# A nanobody against a YolD-like protein

An arginine projects from a helix of the YolD-like protein, offering a binder both a long stem to lie against and a positively charged tip. The nanobody examined here is modelled over that helix and the neighbouring strands. Every structure and every judgement about binding below is computed, with no measurement behind it.

The target sequence: MDKNKDQTDHFFESTALTPELTKQILDKLQFEKLRRKKAIVTLHDQGLMHKAITESYRIHRPITLLIRLQTGETAEITGVVTGINQVLERIRMLHLNGMEWVPKDRIIGIKMELIS

The starting nanobody: EVQLVESGGGVVQPGGSLRLSCAASGFTFSDHSMYWYRQAAGIERELIAAITSDGYILYVDSVKGRFTISRDNSENTMYLQMNSLRAEDTGLYYCATDEPRGLFGLRFYWGQGTLVTVSS

A model of the two together, with the target as the first chain:
Amino acid sequence: MDKNKDQTDHFFESTALTPELTKQILDKLQFEKLRRKKAIVTLHDQGLMHKAITESYRIHRPITLLIRLQTGETAEITGVVTGINQVLERIRMLHLNGMEWVPKDRIIGIKMELIS
Amino acid sequence: EVQLVESGGGVVQPGGSLRLSCAASGFTFSDHSMYWYRQAAGIERELIAAITSDGYILYVDSVKGRFTISRDNSENTMYLQMNSLRAEDTGLYYCATDEPRGLFGLRFYWGQGTLVTVSS
């Protein structure tokens, strides 16, 4: 009997990025950049942001992080989550300008398009 | 307790169709993303389709155009319509969902799977 009680938390997970998958993700991000958006919601709740991050990681859904810079200014990174490091409390973003790790404590919001 | 029960698997000839169902209970179905995974002999489980709570849909390239994922929140059920089936689609099809745990943790729940066999 397969019980769904195996609740192994993963400390570090990442997407195995092949050239083909990377191209698919970047093409999607380029398309989303050029497309007219219907409705944008900004998430500030930690639970909702966590859900958006895990969805982006699991299914490569584009999201936009609102990041507080060291200067105090806010910046945006639009991309797909390709890694989660629970020990260092950071996520990896693949975006049109490259790939980078973003510490959780720098993330002050997440923007995403509502789907009807 | 989270329960996911797949059904609709069977034996079909190439080019045929099947419709899989995943009945869910033990959580607020409408708040969760739902996934179909498949596992062929000798291969790790692979994601093939996903549908989020707000209706965002992903297909992997190998099934795009042939498979359709959908959900009915009033019935707590997810579906996978599989058309133009090929021998390579043979495998055990799992329904799955996840929930956040801790800071960035994920907890995955799996069904027992339903077998799809495409053979001439």

Residues are numbered sequentially along each chain, without an antibody scheme, which makes the target's arginine Arg58. Each candidate is built from and compared with the template, the best design so far. All changes are in the binder.

## The binder's loops around the target helix

Binder Thr52, in CDR2, rests against target Glu55. What does T52N do?

The candidate ranks far worse, and it cannot be placed reliably on the target. Asparagine carries its polar group farther out than threonine does, and there may be too little room for it beside the helix.

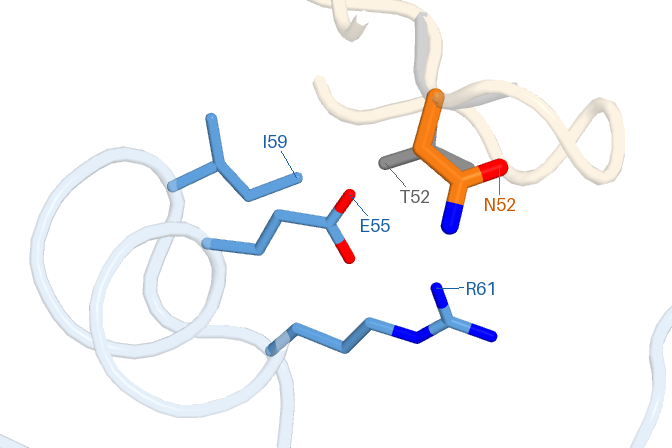
T52N overlaid on the template's pose, with the old side chain gray, the new one orange, and target Glu55, Ile59 and Arg61 blue. These views use one predicted model apiece and draw its polar contacts as dashes; a bond that most other predictions lack is treated as absent in the text.

In CDR1, the backbone of Asp31 hydrogen-bonds to target Lys51, and Tyr35 covers target Arg58 and Ile59. In CDR3, Arg107 meets target Gln7 and Phe108 meets Arg58. How does D31F+Y35R+R107M+F108T fare?

Predicted affinity falls sharply, and no dependable arrangement emerges. An arginine at binder position 35 could repel target Arg58, but the effects of the four changes cannot be separated here.

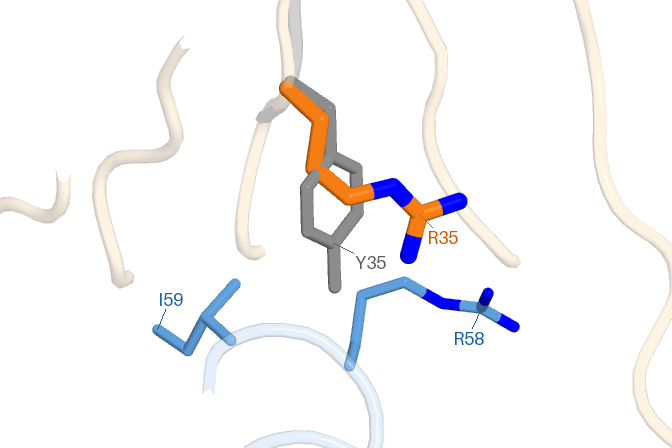
Y35R on the template's pose, beside target Arg58 and Ile59.

Binder Ser33 hydrogen-bonds to target Glu55, and Arg101 grazes target Asp9 and His50. The Gly105 backbone bonds to target His50 and Gln86, while Leu106 lies on target Thr54. What follows from S33N+R101H+G105L+L106Y?

A large predicted loss follows, with the binder's position left uncertain. Enlarging two adjacent CDR3 residues may crowd the loop, although the other changes could also contribute.

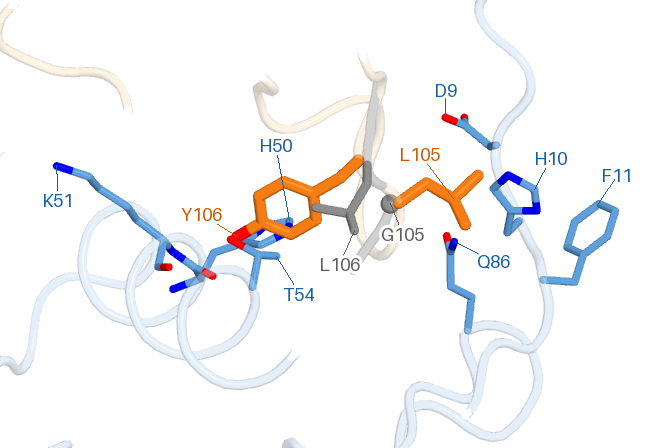
G105L+L106Y on the template's pose, near target His10, His50, Thr54 and Gln86.

Within CDR2, Ala50 touches target Ile59, Thr52 touches target Glu55, and Gly55 just reaches target Ile115. Binder Asp54 forms a salt bridge with target Arg61 but also sits near the like charge of Glu55. Where does A50R+T52I+D54N+G55A rank?

It ranks far lower and yields no trustworthy complex. Neutralising Asp54 would remove a salt bridge along with a repulsion, and the other changes add bulk. Any of these might be responsible.

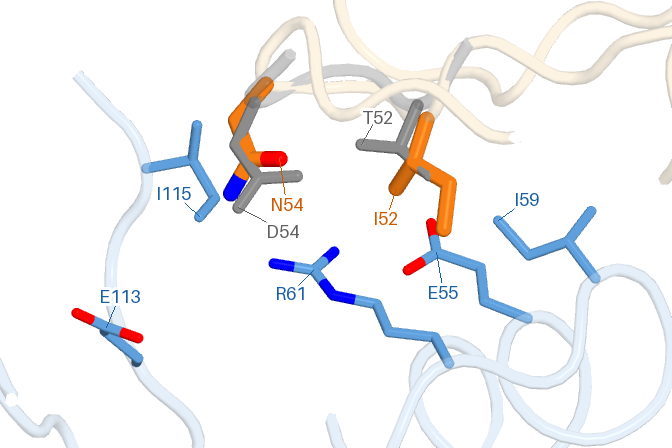
T52I+D54N on the template's pose, with target Glu55, Ile59 and Arg61.

Binder Ser33 and Thr52 both contact target Glu55, Pro100 leans on target His50, and Arg107 lies along target Gln7. What is the effect of S33F+T52G+P100L+R107Y?

The modelled interaction gets much weaker, and its geometry is unclear. Phenylalanine cannot keep the serine's hydrogen bond, and removing proline may loosen CDR3, but neither explanation is tested alone.

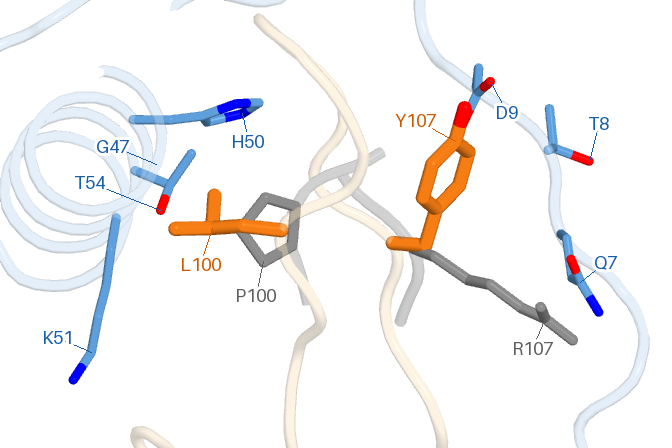
P100L+R107Y on the template's pose, near target Gln7, Asp9, His50 and Lys51.

## The CDR2 edge

Binder Tyr56 hydrogen-bonds to target Lys28 and sets its ring against target Ile59, Arg61 and Ile115. How does Y56D compare?

It ranks far worse, with no reliable placement. An acid might seem suited to the nearby lysine and arginine, but aspartate is short and probably cannot replace the ring's broad nonpolar contact.

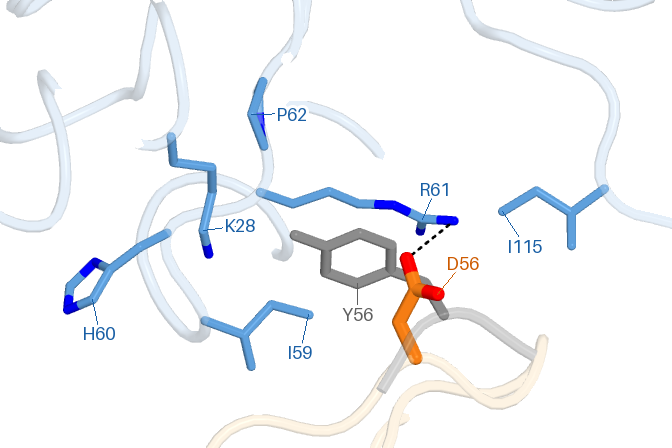
Y56D among target Lys28, Ile59, Arg61 and Ile115.

Binder Ser53 makes a hydrogen bond to target Lys51. What happens with S53I?

Predicted affinity falls, though less steeply than for the preceding candidates, and the new contacts are uncertain. Isoleucine has no hydroxyl, and its branched hydrocarbon may sit poorly beside the lysine's charge.

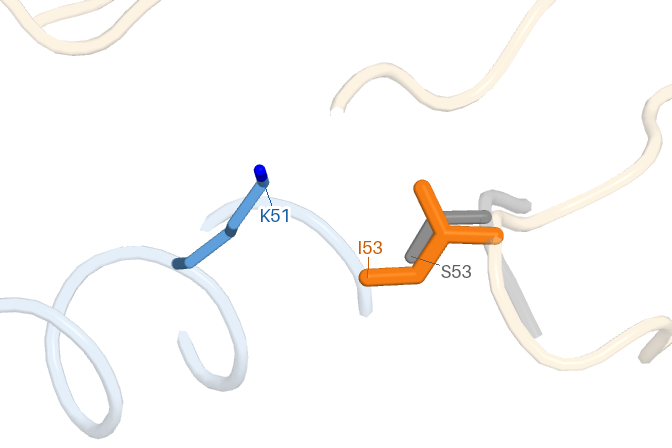
S53I beside target Lys51.

## CDR3, from base to tip

Binder Phe104 nestles among target Ile53, Ile84, Glu89, Arg90, Ile91 and Lys104. Binder Ser53, Arg107 and Phe108 contact target Lys51, Gln7 and Arg58, respectively. What comes of S53A+F104T+R107S+F108L?

The result is a large predicted loss without a credible binding geometry. All four side chains shrink. Threonine may leave the pocket around binder position 104 underfilled, though its share of the loss is unknown.

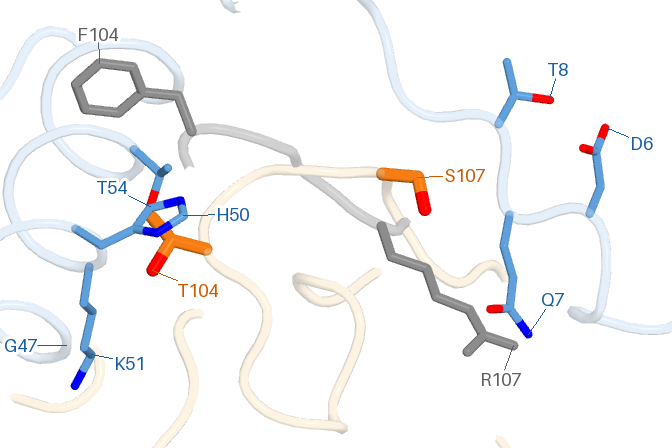
F104T+R107S on the template's pose, with target Gln7, Thr8, His50 and Thr54.

Binder Asp98, near the start of CDR3, makes only glancing contact with target Arg58. How does D98Y rank?

This candidate ranks far lower and cannot be positioned with confidence. So slight a contact does not explain the result, but a negative charge near Arg58 may matter, and tyrosine may also be too large.

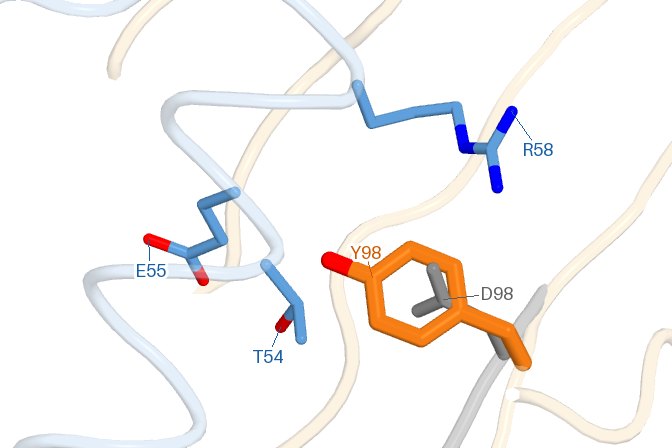
D98Y on the template's pose, near target Thr54, Glu55 and Arg58.

The ring of binder Phe104 occupies the pocket lined by target Ile53, Ile84 and Ile91. What does F104P do there?

The modelled interaction weakens greatly, leaving no clear pose. Proline offers less reach, restricts the backbone and lacks an amide hydrogen, so it could spoil both the packing and the shape of the loop.

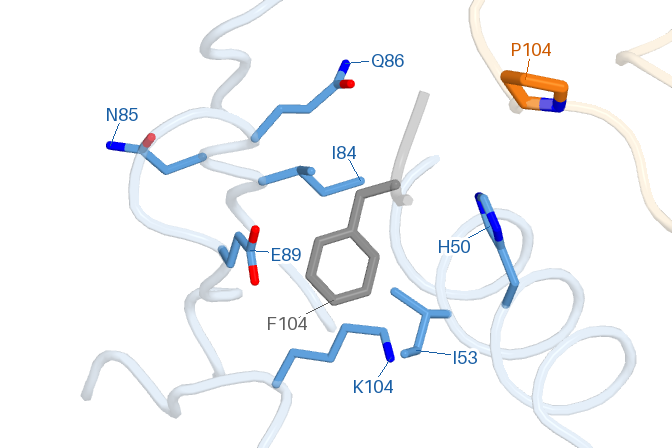
F104P on the template's pose, among target His50, Ile53, Ile84 and Glu89.

Next door, binder Leu103 lies against target Glu89 and Lys104, with its backbone bonded to target His50. How does the site respond to L103Q?

Predicted affinity drops steeply, and the complex is too uncertain to interpret. Glutamate and lysine have hydrocarbon stems beneath their charges, and these may favor a nonpolar partner over an amide.

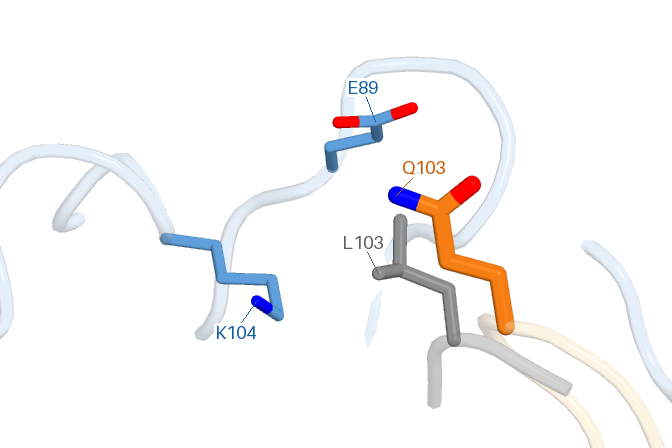
L103Q on the template's pose, beside target Glu89 and Lys104.

Toward the end of CDR3, Phe108 rests on target Arg58. What does F108T do alone?

It ranks far better and becomes the template. Thr108 hydrogen-bonds to target His10 and Arg58 and pairs backbone to backbone with target Thr8. Elsewhere, binder Tyr37 gains a hydrogen bond to Arg58, binder Asp54 gains a backbone hydrogen bond to target Ser116, and binder Arg101 settles against target Phe11.

A small, polar, strand-favoring residue probably lets CDR3 lie closer to the target's N-terminal strand. The same change was part of D31F+Y35R+R107M+F108T, which shows how companions can mask a useful substitution.

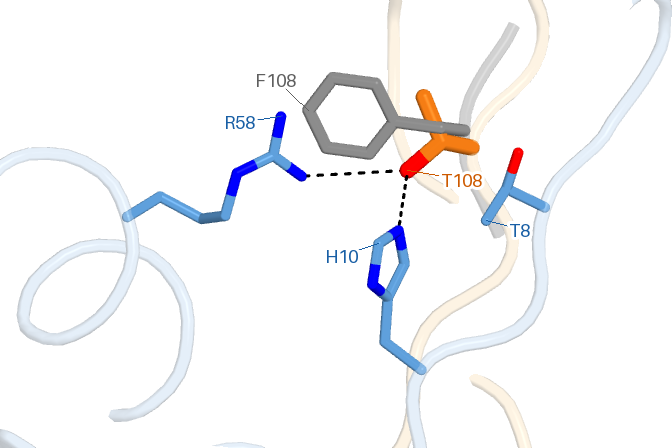
F108T with target Thr8, His10 and Arg58.

In this template, which carries Thr108, the backbone of binder Gly105 hydrogen-bonds to target His50. What is the effect of G105L?

The candidate ranks far worse and has no dependable pose. Glycine may be needed because the loop turns tightly here, or because a side chain would collide with the target.

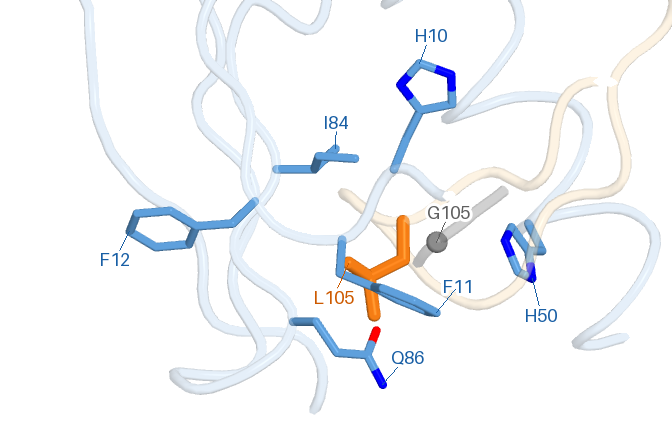
G105L on the template's pose, near target Phe11, His50, Ile84 and Gln86.

Binder Leu103 still touches target Glu89 and Lys104, and its backbone now bonds to both target His50 and Gln86. Where does L103F rank?

It ranks about level, so the template keeps leucine. Phe103 retains the packing and the Gln86 bond but loses the His50 bond. Binder Phe104 loses its backbone bonds to His50 and Gln86, while framework Arg45 gains a salt bridge to target Asp6. Taken with L103Q, this suggests that nonpolar character matters more here than exact shape.

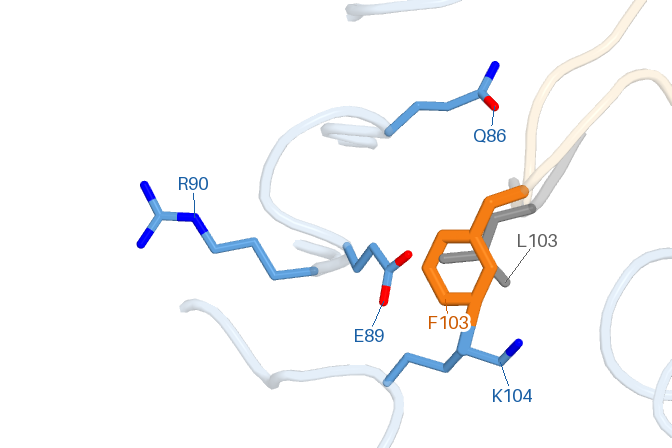
L103F with target Gln86, Glu89, Arg90 and Lys104.

Binder Leu106 pairs its backbone with that of target His10 and fits against target His10, Thr54 and Arg58. What follows from L106H?

A large predicted loss results, and no new contacts can be trusted. A flat, polar imidazole is probably a poor substitute for an aliphatic chain between the target's strand and helix.

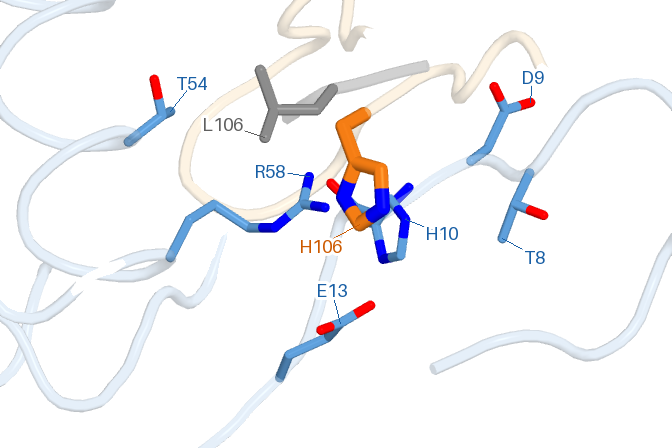
L106H on the template's pose, near target His10, Thr54 and Arg58.

## The surface around target Thr54 and Arg58

Binder Tyr35 covers target Arg58 and Ile59, and Thr52 touches target Glu55. Binder Phe104 fills its isoleucine-lined pocket, and Leu106 contacts target His10, Thr54 and Arg58. How does Y35L+T52G+F104L+L106I fare?

Predicted affinity rises, and all four changes pass into the template. Leu35 keeps the contact with Arg58 but leaves Ile59, while Gly52 only brushes Glu55 and Ile59. Leu104 retains its backbone bonds and much of the pocket, giving up target Ile53 and Ile84 and adding packing against Gln86. Ile106 keeps His10 and Thr54 and trades Arg58 for target Tyr57 and Ile84.

Binder Asp54, Tyr56 and Pro100 gain contacts with target Ile115, Pro62 and Lys51, respectively, while the hydrogen bonds from binder Ser53 to Lys51 and from Asp54 to target Ser116 disappear. Smaller side chains may let the surfaces settle together more closely, but no single change can take the credit.

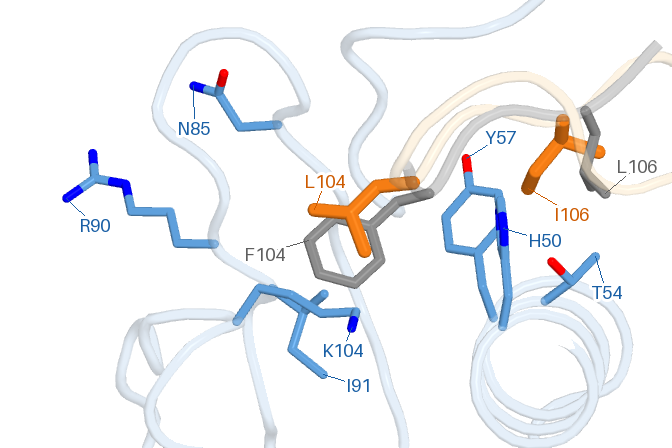
F104L+L106I with target His50, Thr54, Tyr57, Ile91 and Lys104.

Binder Asp98 now lies against target Thr54 and forms a salt bridge with Arg58. What does D98G do?

The modelled interaction gets far weaker. Gly98 scarcely reaches Arg58, and binder Tyr37 loses its hydrogen bond to that arginine. Binder Leu58 leaves target Ile59, and binder Asp61 loses its bond to target Gln24, although the backbone of binder Tyr59 gains one there. The salt bridge probably helps hold Arg58, and with it the wider interface, in position.

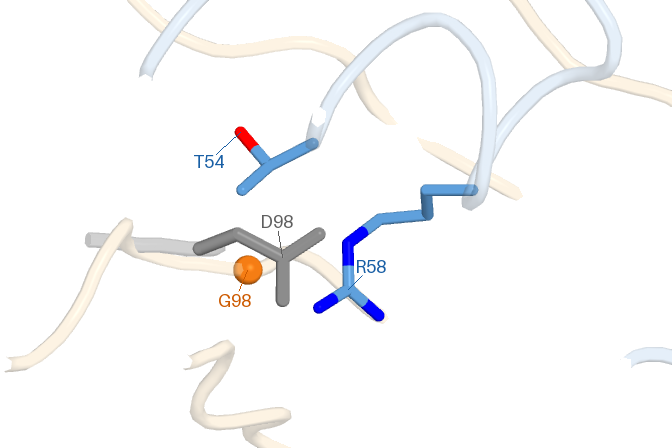
D98G beside target Thr54 and Arg58.

## The whole interface

The best design carries Y35L+T52G+F104L+L106I+F108T. It ranks far higher than the starting nanobody, and its interface is predicted with moderate confidence.

Its sequence: EVQLVESGGGVVQPGGSLRLSCAASGFTFSDHSMLWYRQAAGIERELIAAIGSDGYILYVDSVKGRFTISRDNSENTMYLQMNSLRAEDTGLYYCATDEPRGLLGIRTYWGQGTLVTVSS

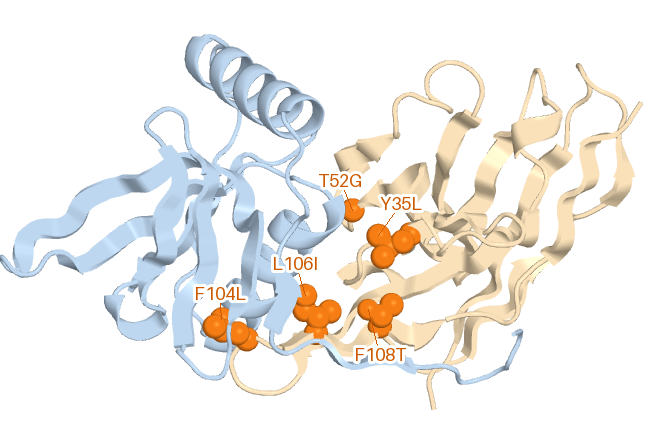
The final complex, with the target pale blue, the binder pale orange, and side chains that differ from the start as orange spheres.

The predictions favor a binder that gives target Arg58 polar partners: an aspartate at position 98 for a salt bridge, with Tyr37 and a small Thr108 for hydrogen bonds. They also favor backbone pairing with the target's N-terminal stretch, made in the best design by Ile106, Thr108 and Trp110.

At the CDR3 tip, the favored pattern is nonpolar side chains around a glycine: leucine or phenylalanine at 103 and 104, glycine at 105, and leucine or isoleucine at 106. In CDR2, it is a small residue at 52, serine at 53 and tyrosine at 56. Leu35, Gly52, Leu104 and Ile106 are supported only as a group.

The predictions argue against removing the charge at binder position 98, putting glutamine at 103, proline at 104 or histidine at 106, adding bulk at 52, 53 or 105, and exchanging the ring at 56 for a short acid.